The starting design is a 78-residue helical minibinder that sits against a largely nonpolar surface of its target, a polyketide cyclase/dehydrase from Bacteroidota.

Target sequence: MKSINDNAPVKCSKTIAINASSEKVWAVMTNIDNWANWQTDISNPKLNGELKPETTFDWKTGGAKIHSTLHTVVPFKAFGWTGKTFGMFAIHNWTLTETKGQTQVSVNESMEGFFATLLKKSFNKNLEKGMQNWLNLLKAECEK

Starting binder sequence: MKFLGQFTYDEFINLIIDEHPDLTNARQRRRLRGILALLLRYVDAAGDTSAEARRFRRRIIEDIDDIDAGNTRLRRRQ

In silico complex, binder last:
């Protein structure tokens, strides 16, 4: 799995417990074409092929168009991509660990680029908020 | 248009002031101009032709022109 950049000016790591199997969480998490049905910050998601490494997808969040490339697709365990927009580069990694019908979901992201360094306080704050919101929405969708 | 989906132009300027107060100094006009020029390049590369994006772009150019005219003090926006 491609690691996040530990030296990046913008980084966030978060974890949540979801009362659902890793198979259920995986199905919701990786259904990229339907992300906007439950992740309200995302619009126009489109997977450009099969769900596997090197497949790209395009999406918008907060009005920014992002072009992403999957680097890791390990069913029920690991899901990761890179993203590019406005001279920014991001590494975004999800891991799932199931214990007794509950799934722990960990997400880690790094962002780098000139403006990430310039405005790192604001980007770190917004990344933390956005990642927490993503985890909360994933949990709610999985536990319906 | 919001820069990276997060900030209006005025918010972006205010964040620069908050995180880099030294750029409010007129002696730093070359550095501020460089930042705005880079922002303009990314806005142009995004290819967004909406009225909001055109307004954002115009605001960048106006501030660059103010710097080039020697009228540079970075001020907090409303």
């Amino acid at each position: 799995m491609k690691s996040i950049n530990d030296n990046a000016p913008v980084k966030c790591s978060k974890t949540i417990a979801i009362n659902a199997s890793s198979e259920k969480v995986w199905a919701v998490m990786t259904n990229i074409d339907n992300w906007a049905n439950w992740q309200t910050d995302i619009s126009n998601p489109k997977l450009n092929g099969e769900l596997k490494p090197e497949t790209t997808f395009d999406w918008k969040t907060g009005g920014a168009k992002i072009h992403s490339t999957l680097h890791t697709v390990v069913p029920f365990k690991a899901f990761g991509w890179t993203g590019k927009t406005f001279g920014m580069f991001a590494i975004h990694n999800w891991t799932l660990t199931e214990t007794k019908g509950q799934t722990q979901v960990s997400v880690n992201e790094s962002m780098e680029g000139f403006f990430a360094t310039l405005l790192k306080k604001s980007f770190n704050k917004n990344l933390e908020k956005g990642m927490q919101n993503w985890l909360n929405l994933l949990k709610a969708e999985c536990e319906k | 248009m919001k820069f990276l989906g997060q900030f209006t132009y005025d918010e972006f300027i205010n964040l620069i002031i908050d995180e880099h107060p030294d750029l409010t100094n007129a002696r730093q006009r070359r550095r501020l101009r460089g930042i705005l020029a880079l922002l303009l390049r990314y806005v142009d590369a995004a290819g967004d032709t909406s009225a909001e994006a055109r307004r954002f772009r115009r605001r960048i150019i106006e501030d660059i022109d103010d710097i080039d005219a020697g009228n540079t003090r970075l001020r907090r926006r409303q």

All structures and binding changes described here are computational predictions, not laboratory observations.

The binder's M1, F3 and L4 gather around F86 in a target loop. Binder helix 2 lays F12, L15 and E19 along a helical stretch of the target from F115 to S122, while helix 3 brings I35, L38, L39 and Y42 to the patch around target F114 and F115. Each trial edits the best design so far, called the template, and is compared with it.

Trial 1 makes the edit L39V in helix 3, where the leucine rests against target F115. The modelled interaction gets weaker. V39 still touches F115, but valine is shorter and less comfortable in a helix, so it probably fills this space less well.

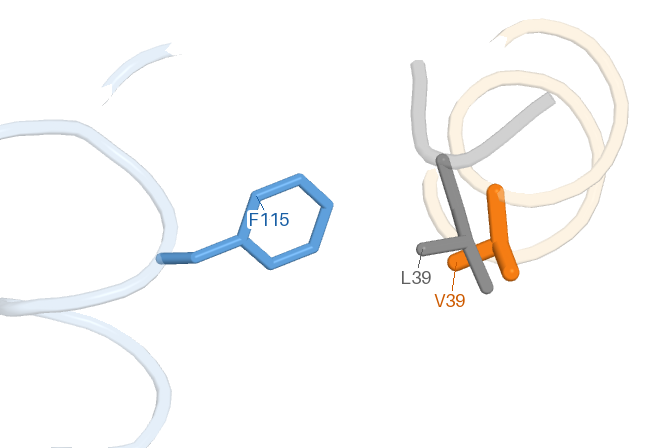
L39V beside target F115, with the old side chain gray, the new one orange and target residues blue. Each close-up shows one of several predicted models, with close polar atoms joined by dashes; a bond that most other predictions lack is treated as absent in the text.

Trial 2 tests F12K in helix 2, replacing a ring that contacts target F115 and L119. This variant underperforms badly in silico. The binder moves, K12 keeps only F115, and binder L4 loses target F86 and F123. A likely cause is the cost of placing a charge among nonpolar side chains with no partner to replace its surrounding water.

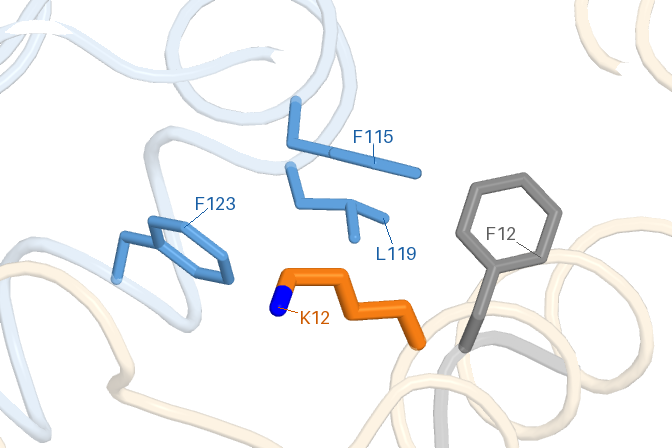
F12K with target F115, L119 and F123, the old binder overlaid on the new pose.

Trial 3 is L38M, at a helix 3 leucine that touches target F114 and F115. The edit is expected to reduce affinity sharply. M38 holds only F114, and as the binder resettles, its E19 loses hydrogen bonds to the target backbone at K120 and K121. Methionine is also nonpolar, so leucine's branched shape seems to matter.

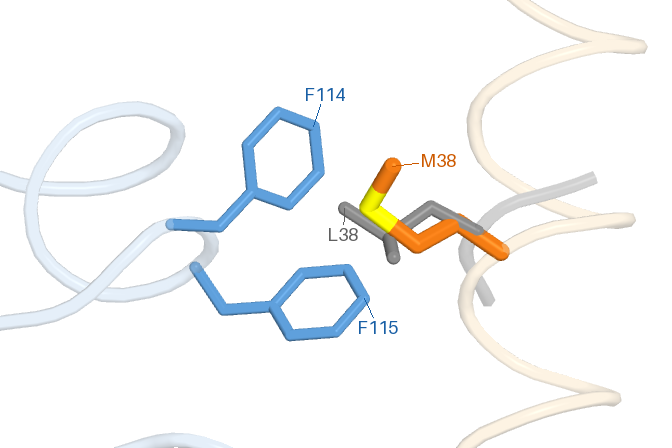
L38M next to target F114 and F115.

Trial 4 introduces H20W in the loop after helix 2. The histidine leans on target L118 and hydrogen-bonds to its backbone. The modelled interaction gets much weaker. W20 still touches L118 but makes no such bond, and neighboring binder E19 loses its bonds to target K120 and K121. The larger ring probably cannot place its donor where histidine does.

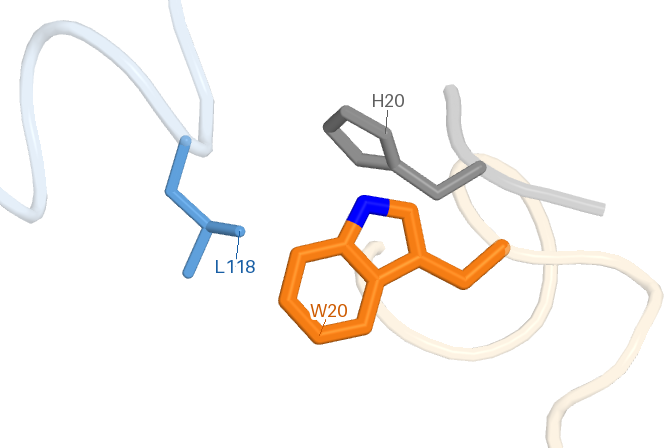
H20W alongside target L118.

Trial 5 combines L15I+E19N+L38F. In the template, L15 touches target S122, and L38 meets target F114 and F115. Binder E19 lies against target L119 and K121, hydrogen-bonding to the backbone from K120 to S122 and to the S122 side chain. The combination greatly underperforms in silico, and the binder can no longer be placed reliably. Without trustworthy contacts, the loss cannot be traced to any one edit.

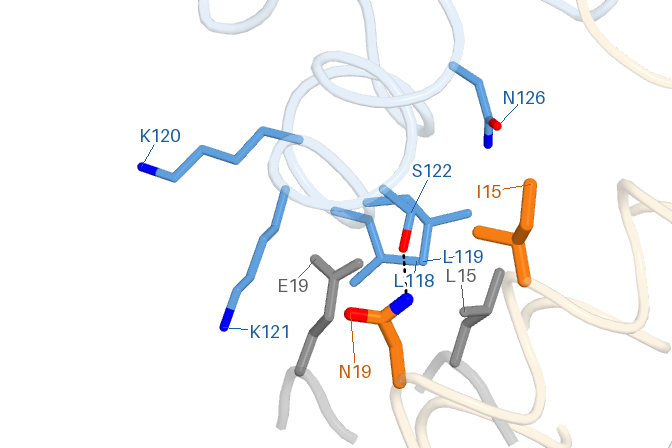
E19N and L15I with target L118 through S122 and N126.

Trial 6 makes F12R, again replacing the ring that meets target F115 and L119. Affinity is expected to fall, though less than with lysine. In an altered pose, R12 keeps both partners, reaches target F123 and hydrogen-bonds to the backbone of target F86. Arginine's reach and flat end group may repay part of the cost of burying a charge.

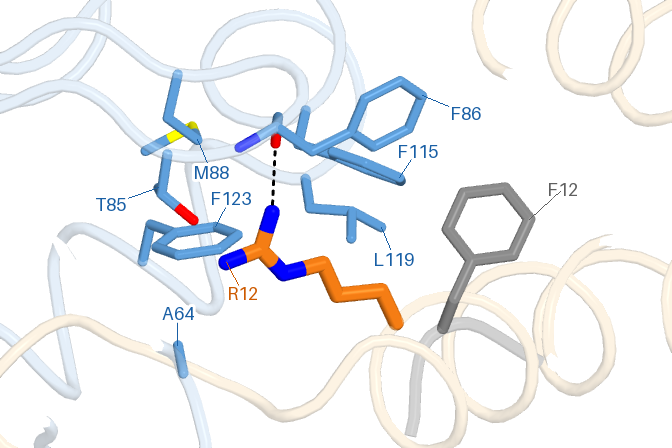
F12R near target F86, F115, L119 and F123, the old binder overlaid on the new pose.

Trial 7 joins F3D+L4G+L39V. In helix 1, F3 touches target F86 and F115, and L4 touches target F86, M88 and F123; binder L39 also meets F115. The modelled interaction gets weaker. D3 and G4 make no lasting contact, and the binder repositions, with V39 against target F114 and F115 and H20 parted from target L118. Losing nonpolar surface plausibly hurts, but L39V is unfavorable alone, so the share of the other edits is unclear.

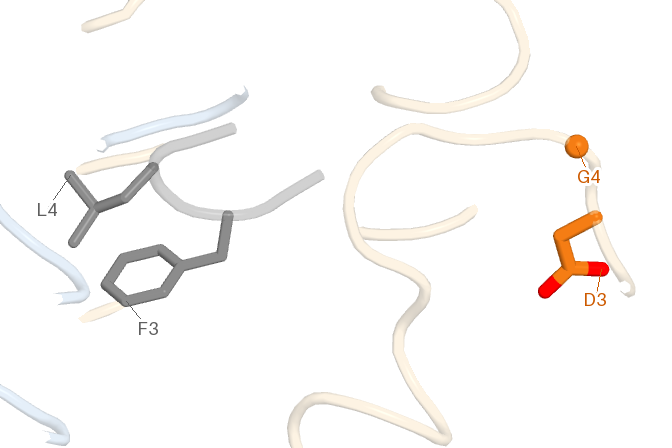
F3D and L4G, the old binder overlaid on the new pose, with no target residue near enough to draw.

Trial 8 tests L4F+H20Y+L38F. Binder L4 sits among target F86, M88 and F123, H20 holds target L118, and L38 meets target F114 and F115. A large drop in affinity is predicted, with no dependable bound arrangement. Enlarging three interface residues together may crowd the surface, though there are no contacts to confirm this.

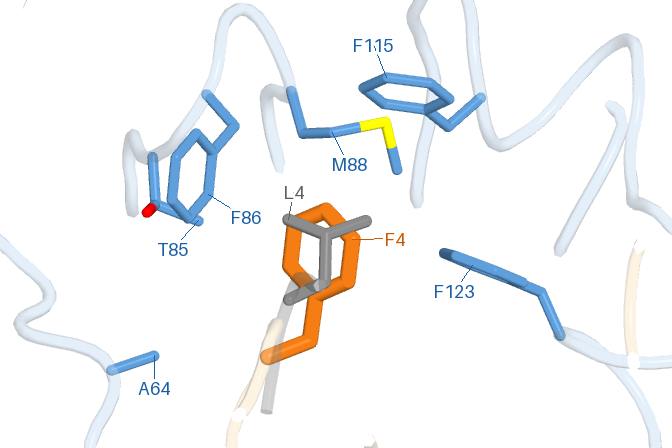
L4F amid target residues including F86, M88, F115 and F123.

Trial 9 brings K2A+F3M+R41Y. Of the old residues, only F3 engages the target, at F86 and F115; K2 in helix 1 and R41 in helix 3 have no regular partner. The variant outperforms the template in silico and replaces it. A2 grazes target L127, while M3 and Y41 make no persistent contact. Binder M1 gains target I66 and I35 gains target F115, although L4 loses target F123. Smaller side chains may let the N-terminus settle better, but the contacts explain little and no edit can be credited alone.

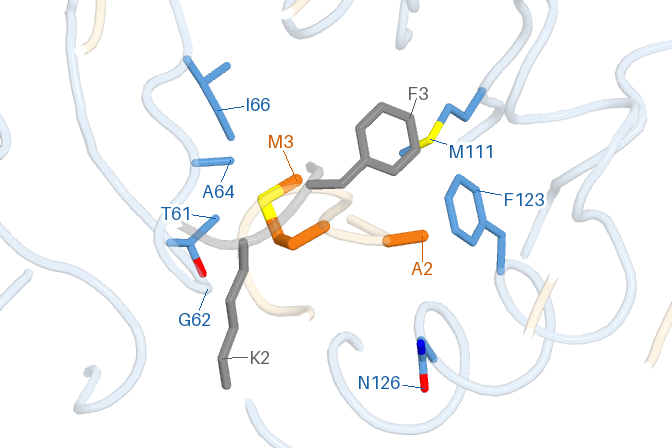
F3M and K2A near target residues including I66, M111 and F123, the old binder overlaid on the new pose.

Trial 10 applies F12M+E19L+R31Y to this new template. F12 contacts target F115 and L119, E19 bonds to target K120 through S122, and R31 in helix 3 brushes target L118. Predicted affinity is essentially unchanged, and the template stays. M12 only skims target L119 and F123, L19 rests on target L118, and Y31 has no regular partner, while binder D48 gains target K65. The glutamate's hydrogen bonds thus appear replaceable, at least in this combination.

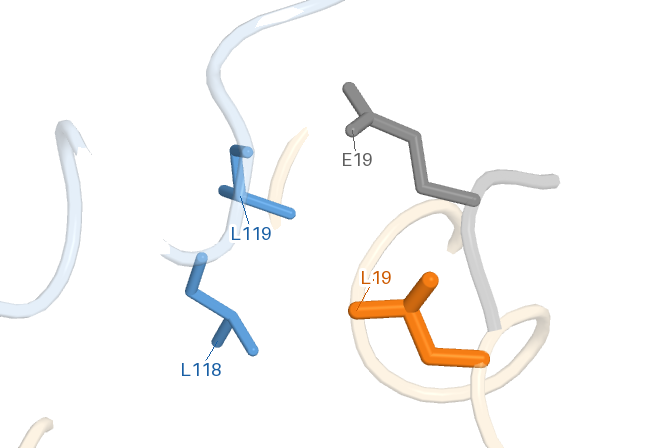
E19L with target L118 and L119, the old binder overlaid on the new pose.

Trial 11 is L4I, at a helix 1 leucine that now contacts target F86. The modelled interaction holds about level, so the edit is not kept. I4 touches target F86, M88, F115 and F123. Either isomer seems to suit this nonpolar patch, and touching more residues need not mean a better design.

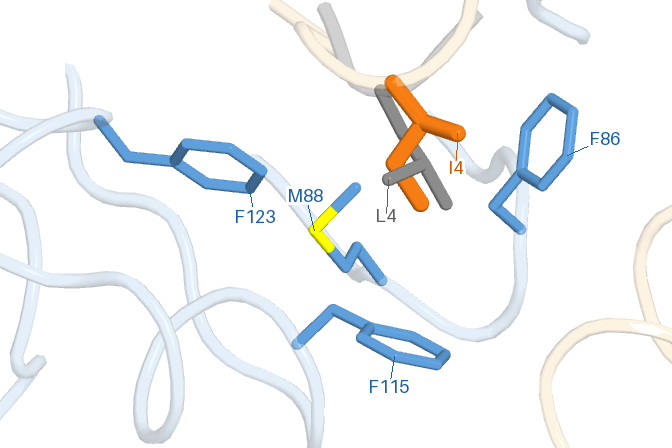
L4I among target F86, M88, F115 and F123.

Trial 12 makes F12Y, adding a hydroxyl to the ring that lies on target F115 and L119. It underperforms in silico. Y12 keeps L119 but trades F115 for target F86 and F123. As with lysine and arginine, a polar group is probably costly in these nonpolar surroundings.

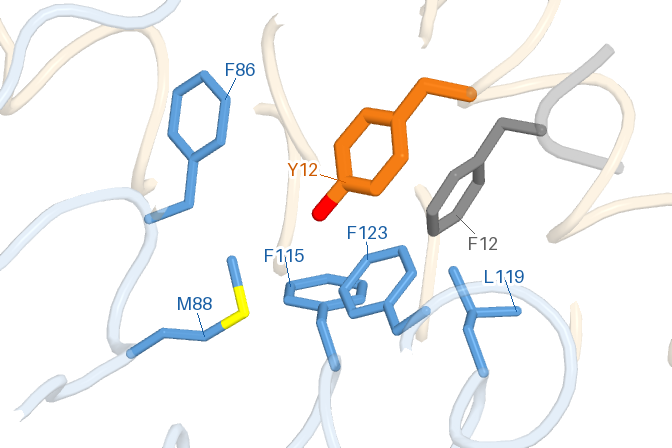
F12Y with target F86, M88, F115, L119 and F123.

Trial 13 combines M3V+I35W+L39V. M3 has no regular partner, I35 in helix 3 spans target F114, F115 and L118, and L39 meets target F115. Together the edits are expected to reduce affinity. The binder reorients, with V3 reaching F115, V39 touching F114 and F115, and W35 keeping only L118. Tryptophan may be too bulky for the isoleucine's niche, but L39V could itself account for the decline.

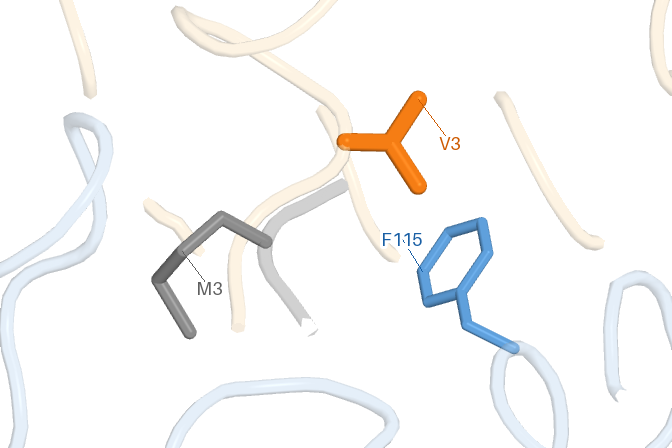
M3V beside target F115, the old binder overlaid on the new pose.

Trial 14 tests I16W in helix 2, where the template's isoleucine nestles against target L118 and L119. The modelled interaction gets far weaker, and no credible placement of the binder emerges. The likely reading is that a large, rigid ring does not fit between these helices.

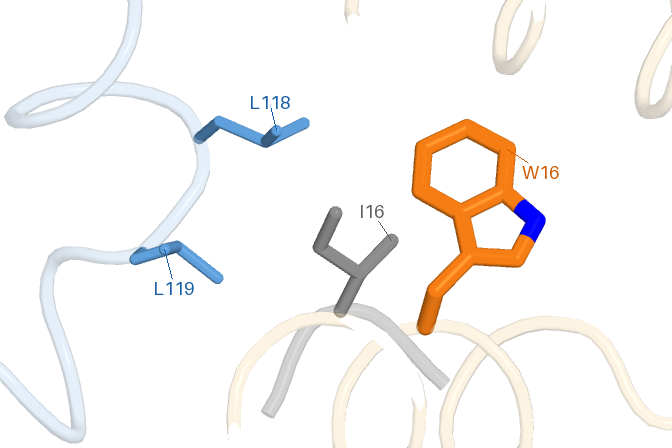
I16W with target L118 and L119, the variant overlaid on the template's pose.

Trial 15 makes A2T+E19F+Y42L. A2 lightly contacts target L127, E19 bonds to target K120 through S122, and Y42 in helix 3 bridges target F86, G87 and F115. In silico the variant underperforms by a wide margin, and its position on the target is uncertain. Losing the tyrosine's bridge from loop to helix is one plausible cause, but the edits cannot be separated.

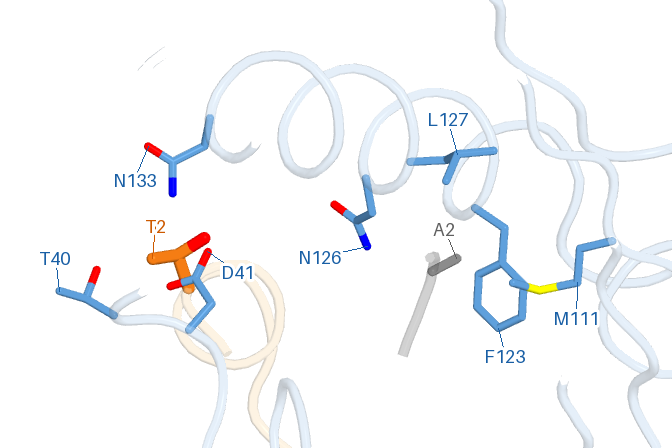
A2T near target residues including M111, N126 and L127, the variant overlaid on the template's pose.

Trial 16 joins I16Y+E19D+V43T. I16 lies on target L118 and L119, E19 holds target K120 through S122, and V43 in helix 3 just reaches target F86. Affinity is expected to fall steeply. D19 preserves the hydrogen bonds, but Y16 keeps only L118 and T43 has no lasting contact. The binder is displaced, and its M1 leaves target I66 and M111. Given the result for I16W, a bulky ring at position 16 is the leading suspect, though it is not isolated here.

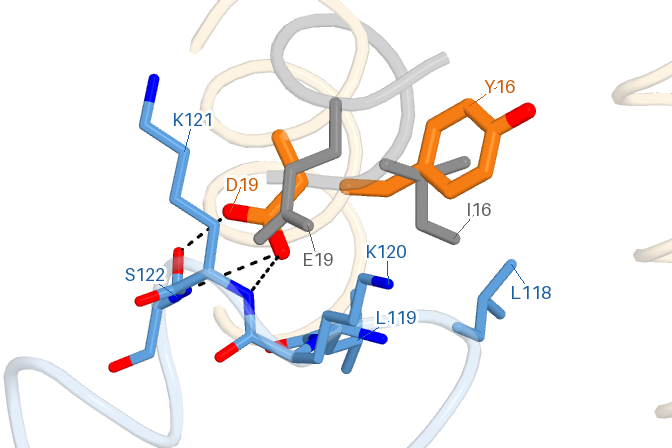
E19D and I16Y along target L118 through S122.

Trial 17 introduces Y9L in helix 2, where the tyrosine has no consistent contact with the target. The modelled interaction gets stronger, and this variant becomes the template. L9 settles against target loop residues G63 and F86. Farther along the binder, D48 meets target K65, and E52 forms a salt bridge with target K60. A compact nonpolar side chain probably fits well beside the glycine, which may let helix 4 approach.

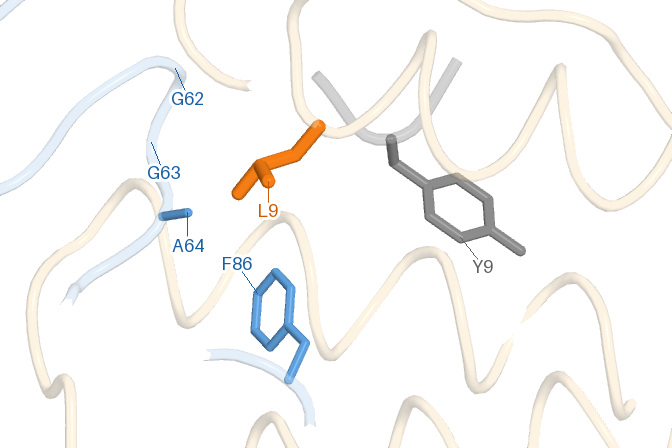
Y9L with target G62, G63, A64 and F86, the old binder overlaid on the new pose.

Trial 18 makes L9F, replacing the leucine that touches target G63 and F86. The two designs perform about equally in silico, so leucine stays. F9 keeps both partners, and binder F7 gains target S122. Since a ring is tolerated, tyrosine's drawback here may be its hydroxyl more than its size.

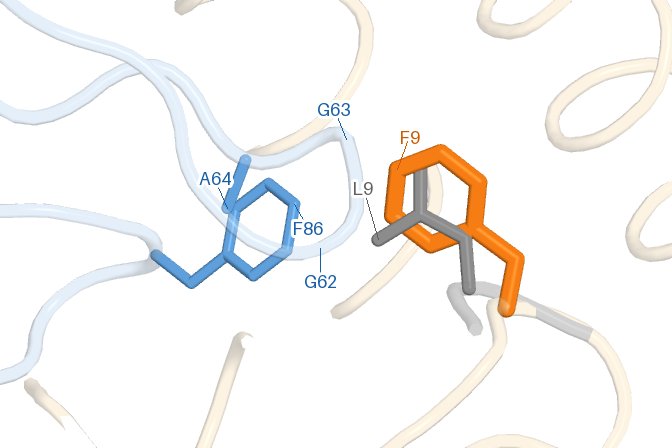
L9F beside target G62, G63, A64 and F86.

The best design overall comes from trial 17 and carries K2A+F3M+Y9L+R41Y. It far outperforms the start in silico, and its interface is predicted with confidence.

Final binder sequence: MAMLGQFTLDEFINLIIDEHPDLTNARQRRRLRGILALLLYYVDAAGDTSAEARRFRRRIIEDIDDIDAGNTRLRRRQ

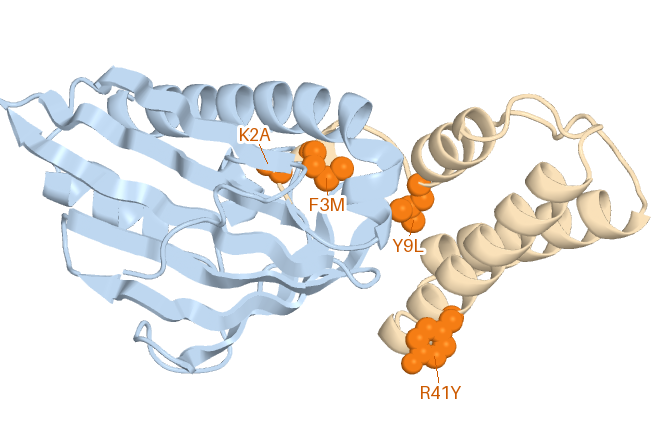
The final complex, with the target pale blue, the binder pale orange and side chains that differ from the start as orange spheres.

Some contacts in this complex differ from those seen along the way. The binder's N-terminus is closely engaged: M1 lies among target residues including I66, M88 and M111, A2 meets target G130, M131 and W134, and M3 reaches target M111, F123, N126 and L127. Binder E19 now simply rests on target L118.

The predictions favor a binder that covers target F86, F114, F115, L118, L119 and F123 with closely fitted nonpolar side chains. On the binder, that means phenylalanine at 12, isoleucine at 16, leucine at 38 and 39, and leucine or phenylalanine at 9, with leucine or isoleucine acceptable at 4. Support for A2, M3, I35 and Y42 rests on contacts and combined edits, so it is less direct. At the rim, binder D48 and E52 complement target K60, histidine is preferred to tryptophan at 20, and E19 appears negotiable. The changes to avoid are charge or a hydroxyl at 12, large rings at 16, and even the mild-looking swaps to methionine at 38 or valine at 39.